Mutating a nanobody against a Paraburkholderia LprI-like protein

The starting design was a 125-residue nanobody (VHH) that could not be placed on its target in any reliable orientation. That target was a lysozyme inhibitor LprI-like N-terminal domain-containing protein from Paraburkholderia, or possibly one domain of it. All structures and binding effects described here were computed, and none was measured.

Target sequence: MLANCDANQMSLNFCAWRDRVVAEQKLQDVVEDKSAKFPSCKARLEKKIAGWKKRRDASCKKSAEVKYGGGSILPMEIAACQTAETDHMTKVVGSIRRCD

Starting design: EVQLVESGGGVVQPGGSLRLSCAASGFTVSSSEMYWYRQAAGIERELIASIGRDGEIDYVDSVKGRFTISRDNSENTMYLQMNSLRAEDTGLYYCAKLHIRRSGSGYQLGIHLYWGQGTLVTVSS

A model of the two together, with the target as the first chain:
């Protein structure tokens, strides 16, 4: 486990990727909880998440490229953007009371 | 307050050399990831070199072998030694310092670069 995330760019990139993995697991947990509580919502929720994920990845890549142009900083910025979007979607899914 | 001041730019012939300086205040140059960027007219800023807190260095392919990033902690200054300069190296050169806002167990709330004002490098005959 990397203890010093800001030692260099490679470590920064790895820790940003790790943060995204943690955020994605949290979203998956909430999706599974809502699917269990509201079984009739499961298929729609899965479709919503799949579509959203494609848009997240495209938007974060474009945003990072505009912000920083290119280079070794990009993986860090893309992962940080994906984490923020994923945390937001976790809140959205967590507030679901009915099938849209 | 964080400040970065670039100097050392100028006009040079192809094949020539320049040394750029980035004088830092408000932090120590060895305390964060630092970068050199360049911007040619009509193009977005391009990251060209980085140096980490641990001294690990990375370059983009277009400058590898010609440019050398370094720092001098006693002068609190980062440098870019540019050799074998080419016309395509013409542009405004910036140094930058990484700042990361964090929340909780290492979640990153945002990434921000502090920028200098830039120093102009012109490679022409």
């Amino acid at each position: 486990m990397l203890a010093n995330c800001d030692a260099n760019q490679m470590s920064l990139n790895f820790c940003a990727w790790r943060d995204r993995v943690v955020a994605e697991q949290k979203l998956q947990d909430v999706v599974e909880d809502k699917s269990a509580k509201f079984p009739s919502c499961k298929a729609r929720l899965e479709k919503k998440i799949a579509g959203w994920k494609k848009r997240r990845d495209a938007s974060c890549k474009k945003s990072a490229e505009v912000k920083y142009g290119g280079g070794s900083i990009l993986p860090m910025e893309i992962a940080a953007c994906q984490t923020a979007e994923t945390d937001h979607m976790t809140k959205v899914v967590g507030s679901i009371r009915r099938c849209d | 307050e964080v400040q970065l001041v670039e100097s050392g730019g100028g006009v040079v012939q192809p094949g020539g050399s320049l040394r750029l300086s980035c004088a830092a205040s408000g932090f120590t140059v060895s305390s964060s990831e630092m970068y050199w960027y360049r911007q040619a007219a009509g193009i977005e800023r391009e990251l060209i070199a980085s140096i980490g807190r641990d001294g690990e260095i990375d370059y983009v392919d277009s400058v590898k072998g010609r440019f050398t990033i370094s720092r001098d902690n006693s002068e609190n200054t980062m440098y870019l030694q540019m050799n074998s300069l080419r016309a395509e190296d013409t542009g405004l050169y910036y140094c930058a310092k990484l700042h990361i806002r964090r929340s909780g167990s290492g979640y990153q709330l945002g990434i921000h670069l502090y920028w200098g004002q830039g120093t102009l490098v012109t490679v022409s005959s």

Residues are numbered sequentially along each chain, without an antibody numbering scheme, and CDR1, CDR2 and CDR3 are the binder's variable loops. Each round mutated the best design so far, called the parent sequence, and was judged against it.

Round 1. G52N+I100Q, in CDR2 and CDR3, gave a binder predicted to be looser than the parent sequence. Both mutations introduced polar amide side chains. Neither design settled into a dependable position on the target, so contacts could not explain the difference, and the starting design was retained.

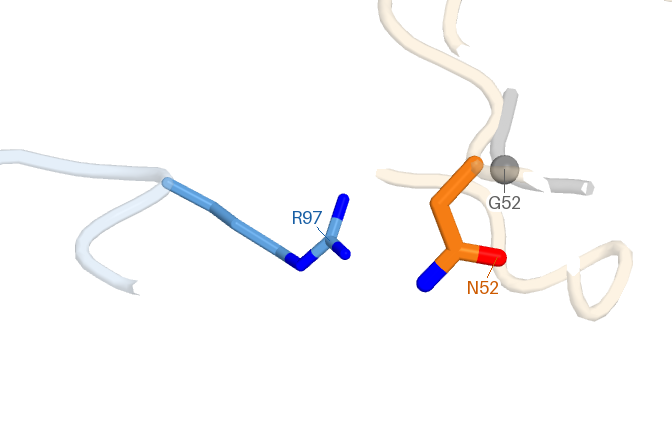
G52N near target R97, with the old binder laid onto the new pose, the old side chain in gray, the new one in orange and the target in blue. In every panel, a dashed line is a polar contact in that particular model; the description keeps to bonds found in a majority of the models.

Round 2. For the Q108I variant, in CDR3, predicted affinity rose sharply. The binder now had a defined pose, in which I108 rested against the target's helical residues C15 and A16 while its backbone hydrogen-bonded to target D19. Cysteine and alanine offer a small nonpolar surface, which plausibly suited isoleucine better than a polar glutamine. Q108I was carried forward.

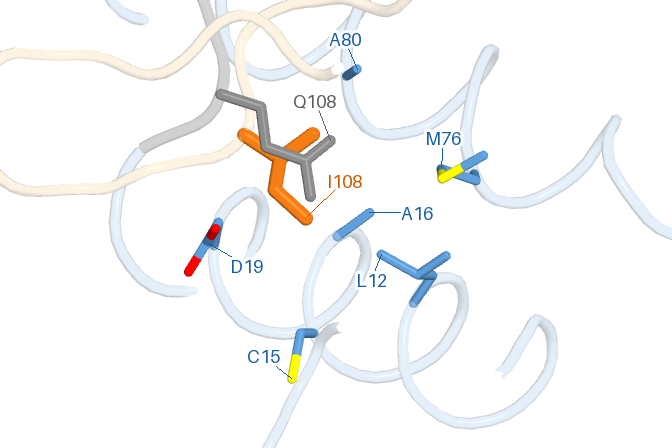
Q108I among target L12, C15, A16, D19, M76 and A80.

Round 3. In the E33A+D54R variant, modelled recognition of the target was far poorer than in the parent sequence. E33 in CDR1 had lain against target N8, Q9 and L12, hydrogen-bonding to the Q9 backbone. D54 in CDR2 had touched the target loop at A7 and N8 and hydrogen-bonded to both. The variant could not be placed reliably and was dropped, with the blame unresolved between the shortened side chain and the reversed charge.

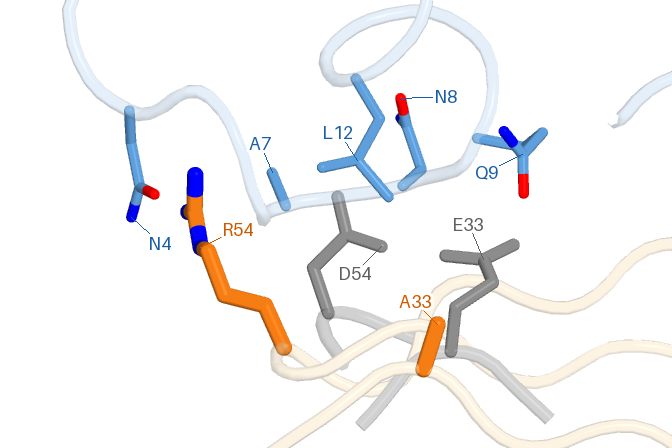
E33A+D54R with target N4, A7, N8, Q9 and L12.

Round 4. With I108Y installed, the nanobody was predicted to be a much inferior binder. Tyrosine kept the contact with target A16 and the backbone bond to D19, but left C15 and reached L12, M76 and, through a hydrogen bond, D6. Meanwhile binder R53 lost its salt bridge to target D6, and binder L109 came away from target T83. The large ring seemed to gain its contacts at the expense of others, and isoleucine stayed.

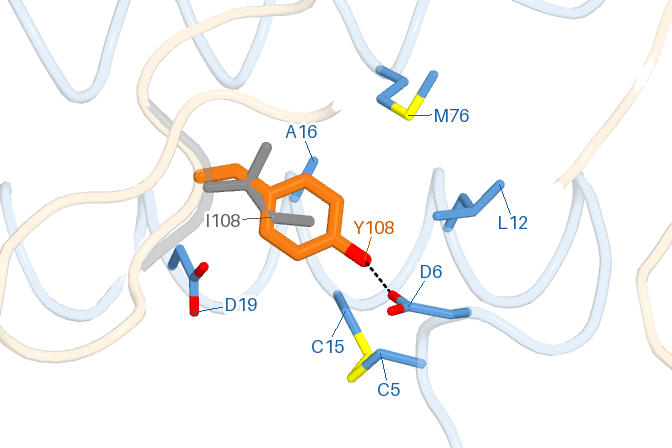
I108Y with target D6, L12, C15, A16, D19 and M76.

Round 5. Per the model, G52E+Y107E probably impaired recognition severely. Binder G52 had only grazed target A7 and N8, whereas Y107 in CDR3 had covered target D19, V22 and K26 and hydrogen-bonded to K26. No trustworthy pose remained, and the pair was discarded. Crowding at position 52 or repulsion between the new E107 and target D19 could have been responsible, but neither mutation was tested alone.

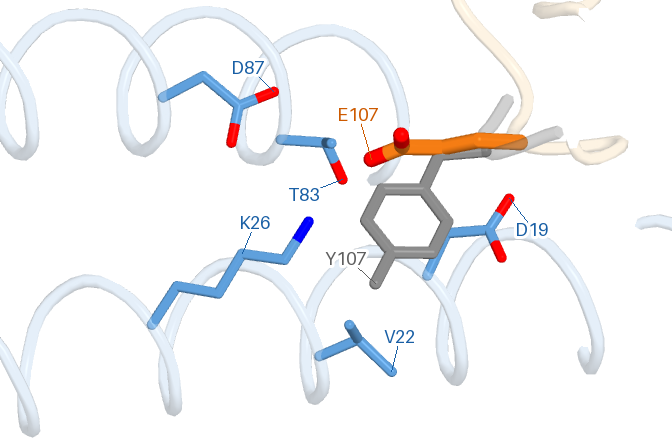
Y107E with target D19, V22, K26, T83 and D87.

Round 6. Predicted engagement of the target by the L98F+I108N variant waned greatly. These CDR3 positions had supplied nonpolar contacts, L98 to target M76 and I108 to target C15 and A16, and the variant lacked a clear pose. A polar amide at 108 recalled the starting glutamine, although the bulkier F98 might also have contributed. Neither was kept.

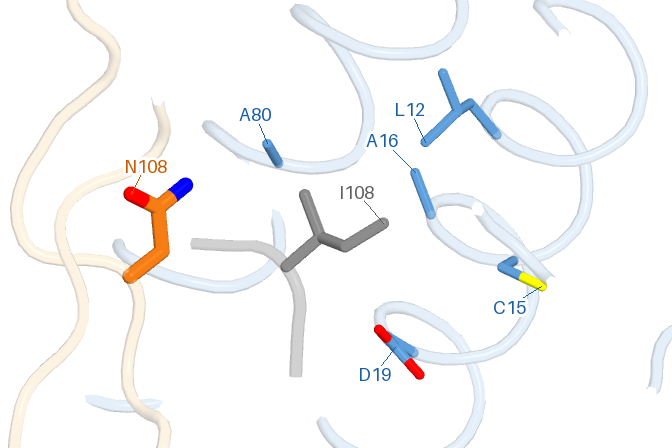
I108N near target L12, C15, A16, D19 and A80, with the variant laid onto the earlier design's pose.

Round 7. Y35L, in CDR1, gave a binder expected to be far looser than the parent sequence. Tyrosine had hydrogen-bonded to target Q9 and leaned on target I73, while leucine made no lasting contact. Binder E33 also withdrew from target N8 and L12, although binder I100 gained contact with target L12 and M76. Leucine probably failed for want of tyrosine's reach and hydroxyl group, and Y35 remained.

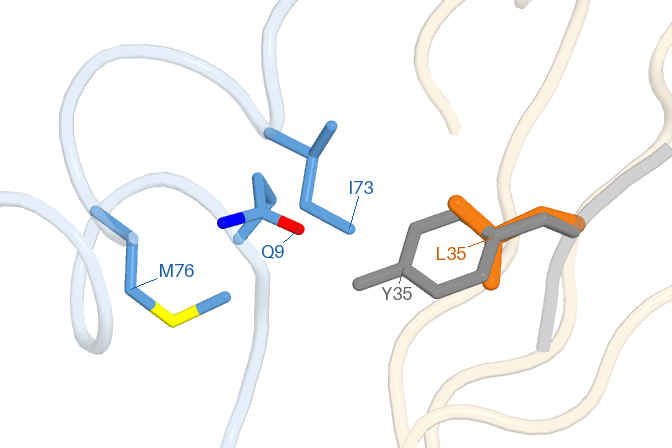
Y35L beside target Q9, I73 and M76.

Round 8. For the R53K+R102Q variant, computed affinity fell. In CDR2, K53 reproduced the arginine's contacts, including the salt bridge to target D6 and the backbone bond to target A7. In CDR3, Q102 gave up the salt bridge that R102 had made to that same aspartate. This lost charge pairing was a plausible but unisolated cause, and new contacts from binder L98 and I100 to target L12 did not compensate. Both arginines stayed.

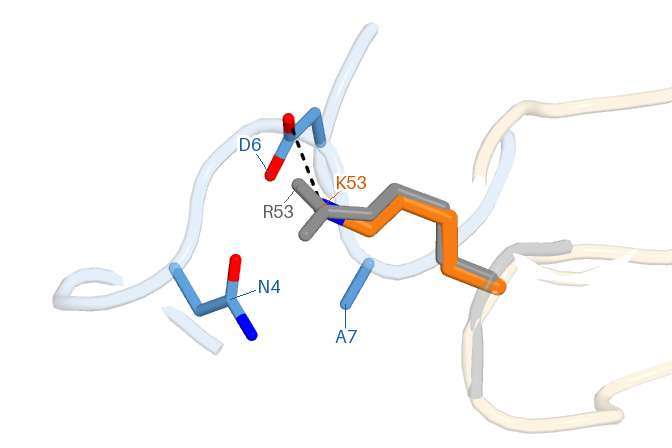
R53K beside target N4, D6 and A7.

Round 9. In the E56S+I108Q variant, predicted recognition was much poorer than in the parent sequence. S56 in CDR2 still touched target N8, as the glutamate had. Q108 kept the backbone bond to target D19 but lost C15 and A16, while binder L109 left target T83 and binder L98 met target L12. Because I108Q reversed round 2, it was the likelier cause. The variant was set aside.

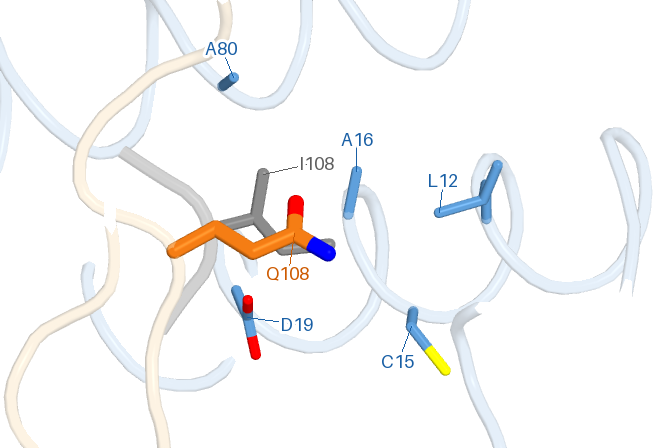
I108Q with target L12, C15, A16, D19 and A80.

Round 10. With E33V+Y107A installed, the nanobody was predicted to be a superior binder. Of the glutamate's target partners, V33 kept only N8, and of the tyrosine's, A107 kept only D19. Binder I100 gained contact with target L12, while binder R53 lost its salt bridge to target D6. These changes were mostly losses and did not readily explain the gain. Both mutations joined the parent sequence, with their separate contributions unknown.

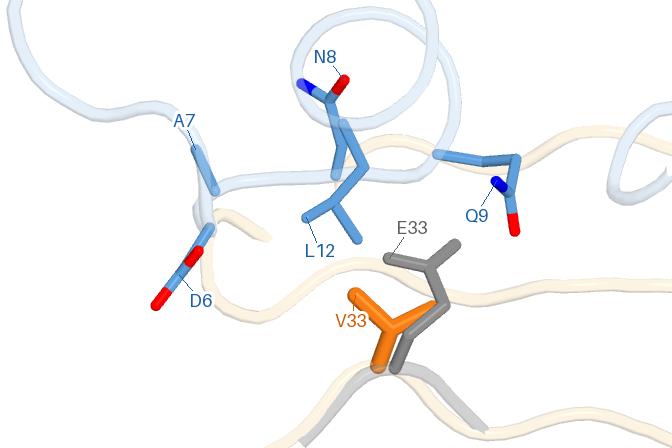
E33V with target D6, A7, N8, Q9 and L12.

Round 11. Per the model, V33L+I108L probably weakened recognition by a wide margin. L33 extended from target N8 to Q9 and L12, while L108 traded target C15 and A16 for A80 and kept its backbone bond to D19. Binder E56 gained a hydrogen bond to target N8, but binder R53 no longer nestled against target D6 and A7, nor binder A107 against target D19. Both swaps stayed hydrophobic, suggesting that shape mattered at one or both sites. Neither was adopted.

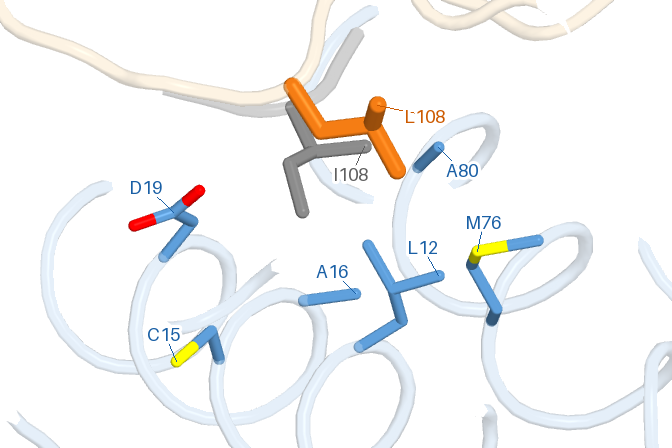
I108L among target L12, C15, A16, D19, M76 and A80.

Round 12. Modelled engagement by the E56S+I111V variant persisted essentially unchanged. S56 hydrogen-bonded to target N8, where the glutamate had simply rested. In CDR3, V111 retained the isoleucine's contacts with target Y68, M76 and E77, lost I73, and added backbone hydrogen bonds to Y68 and E77. Binder D58 lost its hydrogen bond to target S72. Gains and losses apparently balanced, and the parent sequence stood.

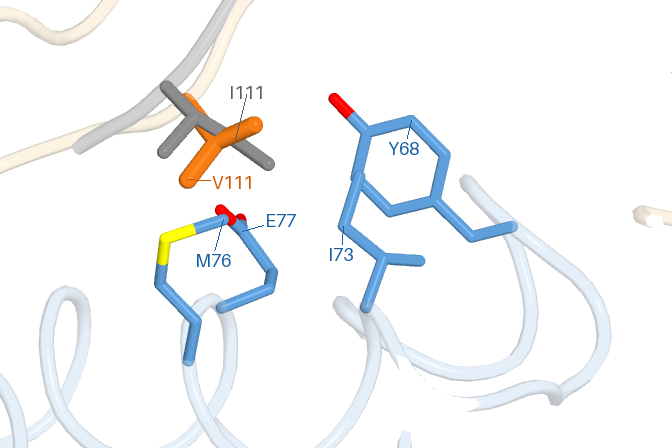
I111V, from the paired variant, with target Y68, I73, M76 and E77.

Round 13. I111V alone gave a binder predicted to be on par with the parent sequence. The shorter side chain again released target I73 while holding Y68, M76 and E77, and its backbone now bonded to target K67 and Y68. Comparison with round 12 suggested that E56S had made little difference there. The parent sequence was again left as it was.

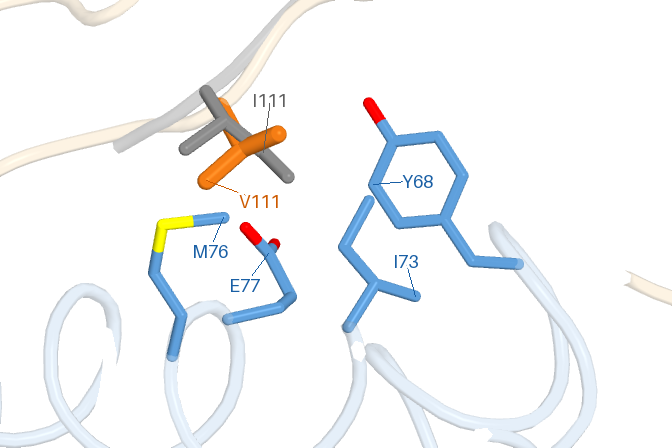
I111V alone with target Y68, I73, M76 and E77.

Round 14. For the I100L+I111V variant, predicted affinity rose. I100 had sat against target L12, whereas L100 only brushed L12 and M76, and V111 behaved as in round 13. Target Y68 gained hydrogen bonds from binder Y37 and the binder L113 backbone, plus contact with binder W115, while binder I108 slipped off target C15. Since I111V alone had been neutral, I100L appeared to supply the gain, at least alongside valine, perhaps by letting the binder settle around target Y68. Both were carried forward.

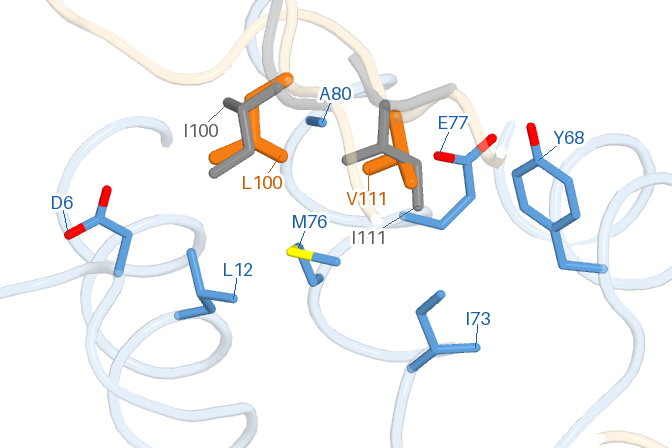
I100L+I111V with target L12, Y68, I73, M76 and E77.

Round 15. In the I108P variant, computed recognition was far poorer than in the parent sequence. Isoleucine had touched target A16 and bonded through its backbone to target D19, but with proline the binder found no convincing placement. Proline has no backbone NH to donate and restricts a loop's shape, either of which could have undone this arrangement. I108 was retained.

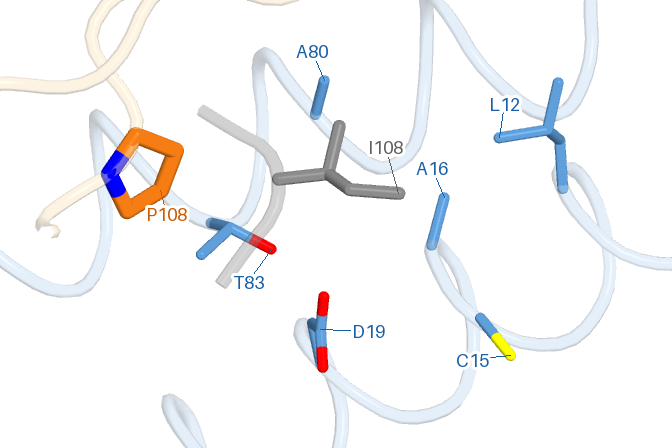
I108P near target C15, A16, D19, A80 and T83, with the variant laid onto the earlier design's pose.

Round 16. With H112Y installed in CDR3, the nanobody was expected to be a roughly equivalent binder. Histidine had skimmed target Y68, whereas tyrosine lay against target K67, and neighbouring binder V111 lost its nonpolar contact with target Y68. This looked like an even exchange, and the histidine stayed.

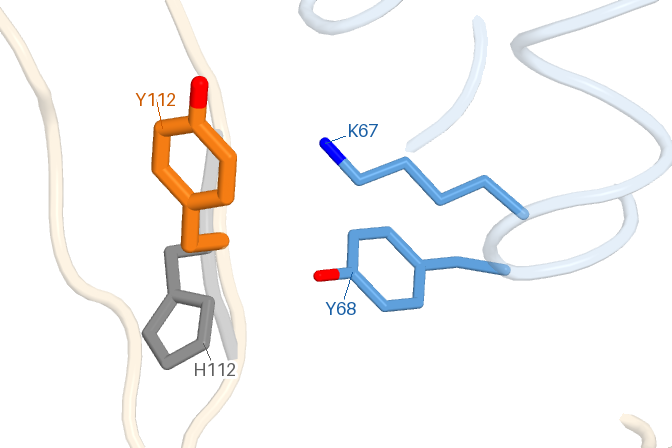
H112Y beside target K67 and Y68.

Round 17. Per the model, G106P in CDR3 probably impaired recognition greatly. Glycine and proline each made only glancing contact with target D19, so the contacts did not explain the result. The loop may have needed a backbone conformation open to glycine and closed to proline. The mutation was rejected.

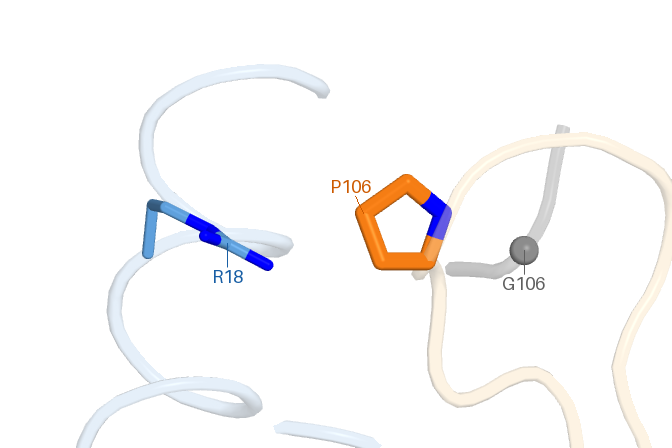
G106P near target R18.

The best design overall came from round 14 and carried E33V+I100L+Y107A+Q108I+I111V. It was predicted to bind far better than the starting design, through a confidently modelled interface.

Final design: EVQLVESGGGVVQPGGSLRLSCAASGFTVSSSVMYWYRQAAGIERELIASIGRDGEIDYVDSVKGRFTISRDNSENTMYLQMNSLRAEDTGLYYCAKLHLRRSGSGAILGVHLYWGQGTLVTVSS

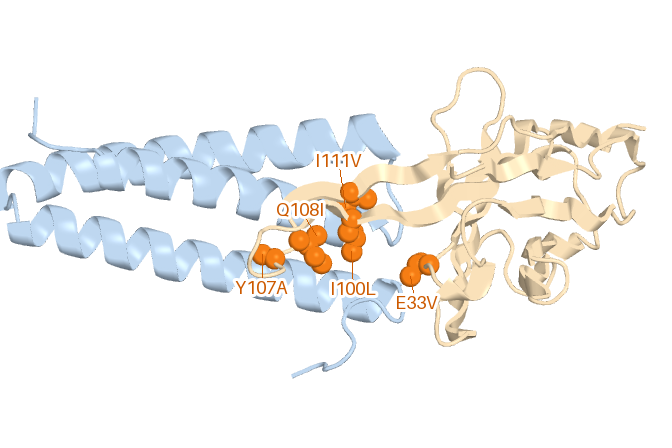
The whole final complex, with the target in pale blue, the binder in pale orange and the side chains that differ from the start as orange spheres.

The predictions favored, most clearly, isoleucine at binder position 108, with its side chain against the target helix at A16 and its backbone bonded to D19. Other aliphatic CDR3 residues extended that contact, L109 to target T83 and A84, and L98 to target M76. Around target Y68, the favored design gathered V111, L113 and the framework aromatics Y37 and W115. Position 111 accepted isoleucine or valine, and leucine at 100 helped in the presence of the valine.

Elsewhere, the predictions favored tyrosine at binder position 35, spanning target Q9 and I73, and the smaller residues V33 and A107 as a pair. Binder R53 and D54 held the target loop from D6 to N8, partly through backbone hydrogen bonds, while positions 56 and 112 tolerated the substitutions tried.

The predictions argued against glutamine, tyrosine or proline at binder position 108, proline at 106 and leucine at 35. Paired mutations that added, reversed or removed charge around binder positions 52 to 54 and 102 also fared poorly, as did leucines at 33 and 108 together. On these predictions, the target favored closely fitted nonpolar side chains and preserved backbone hydrogen bonds over added bulk.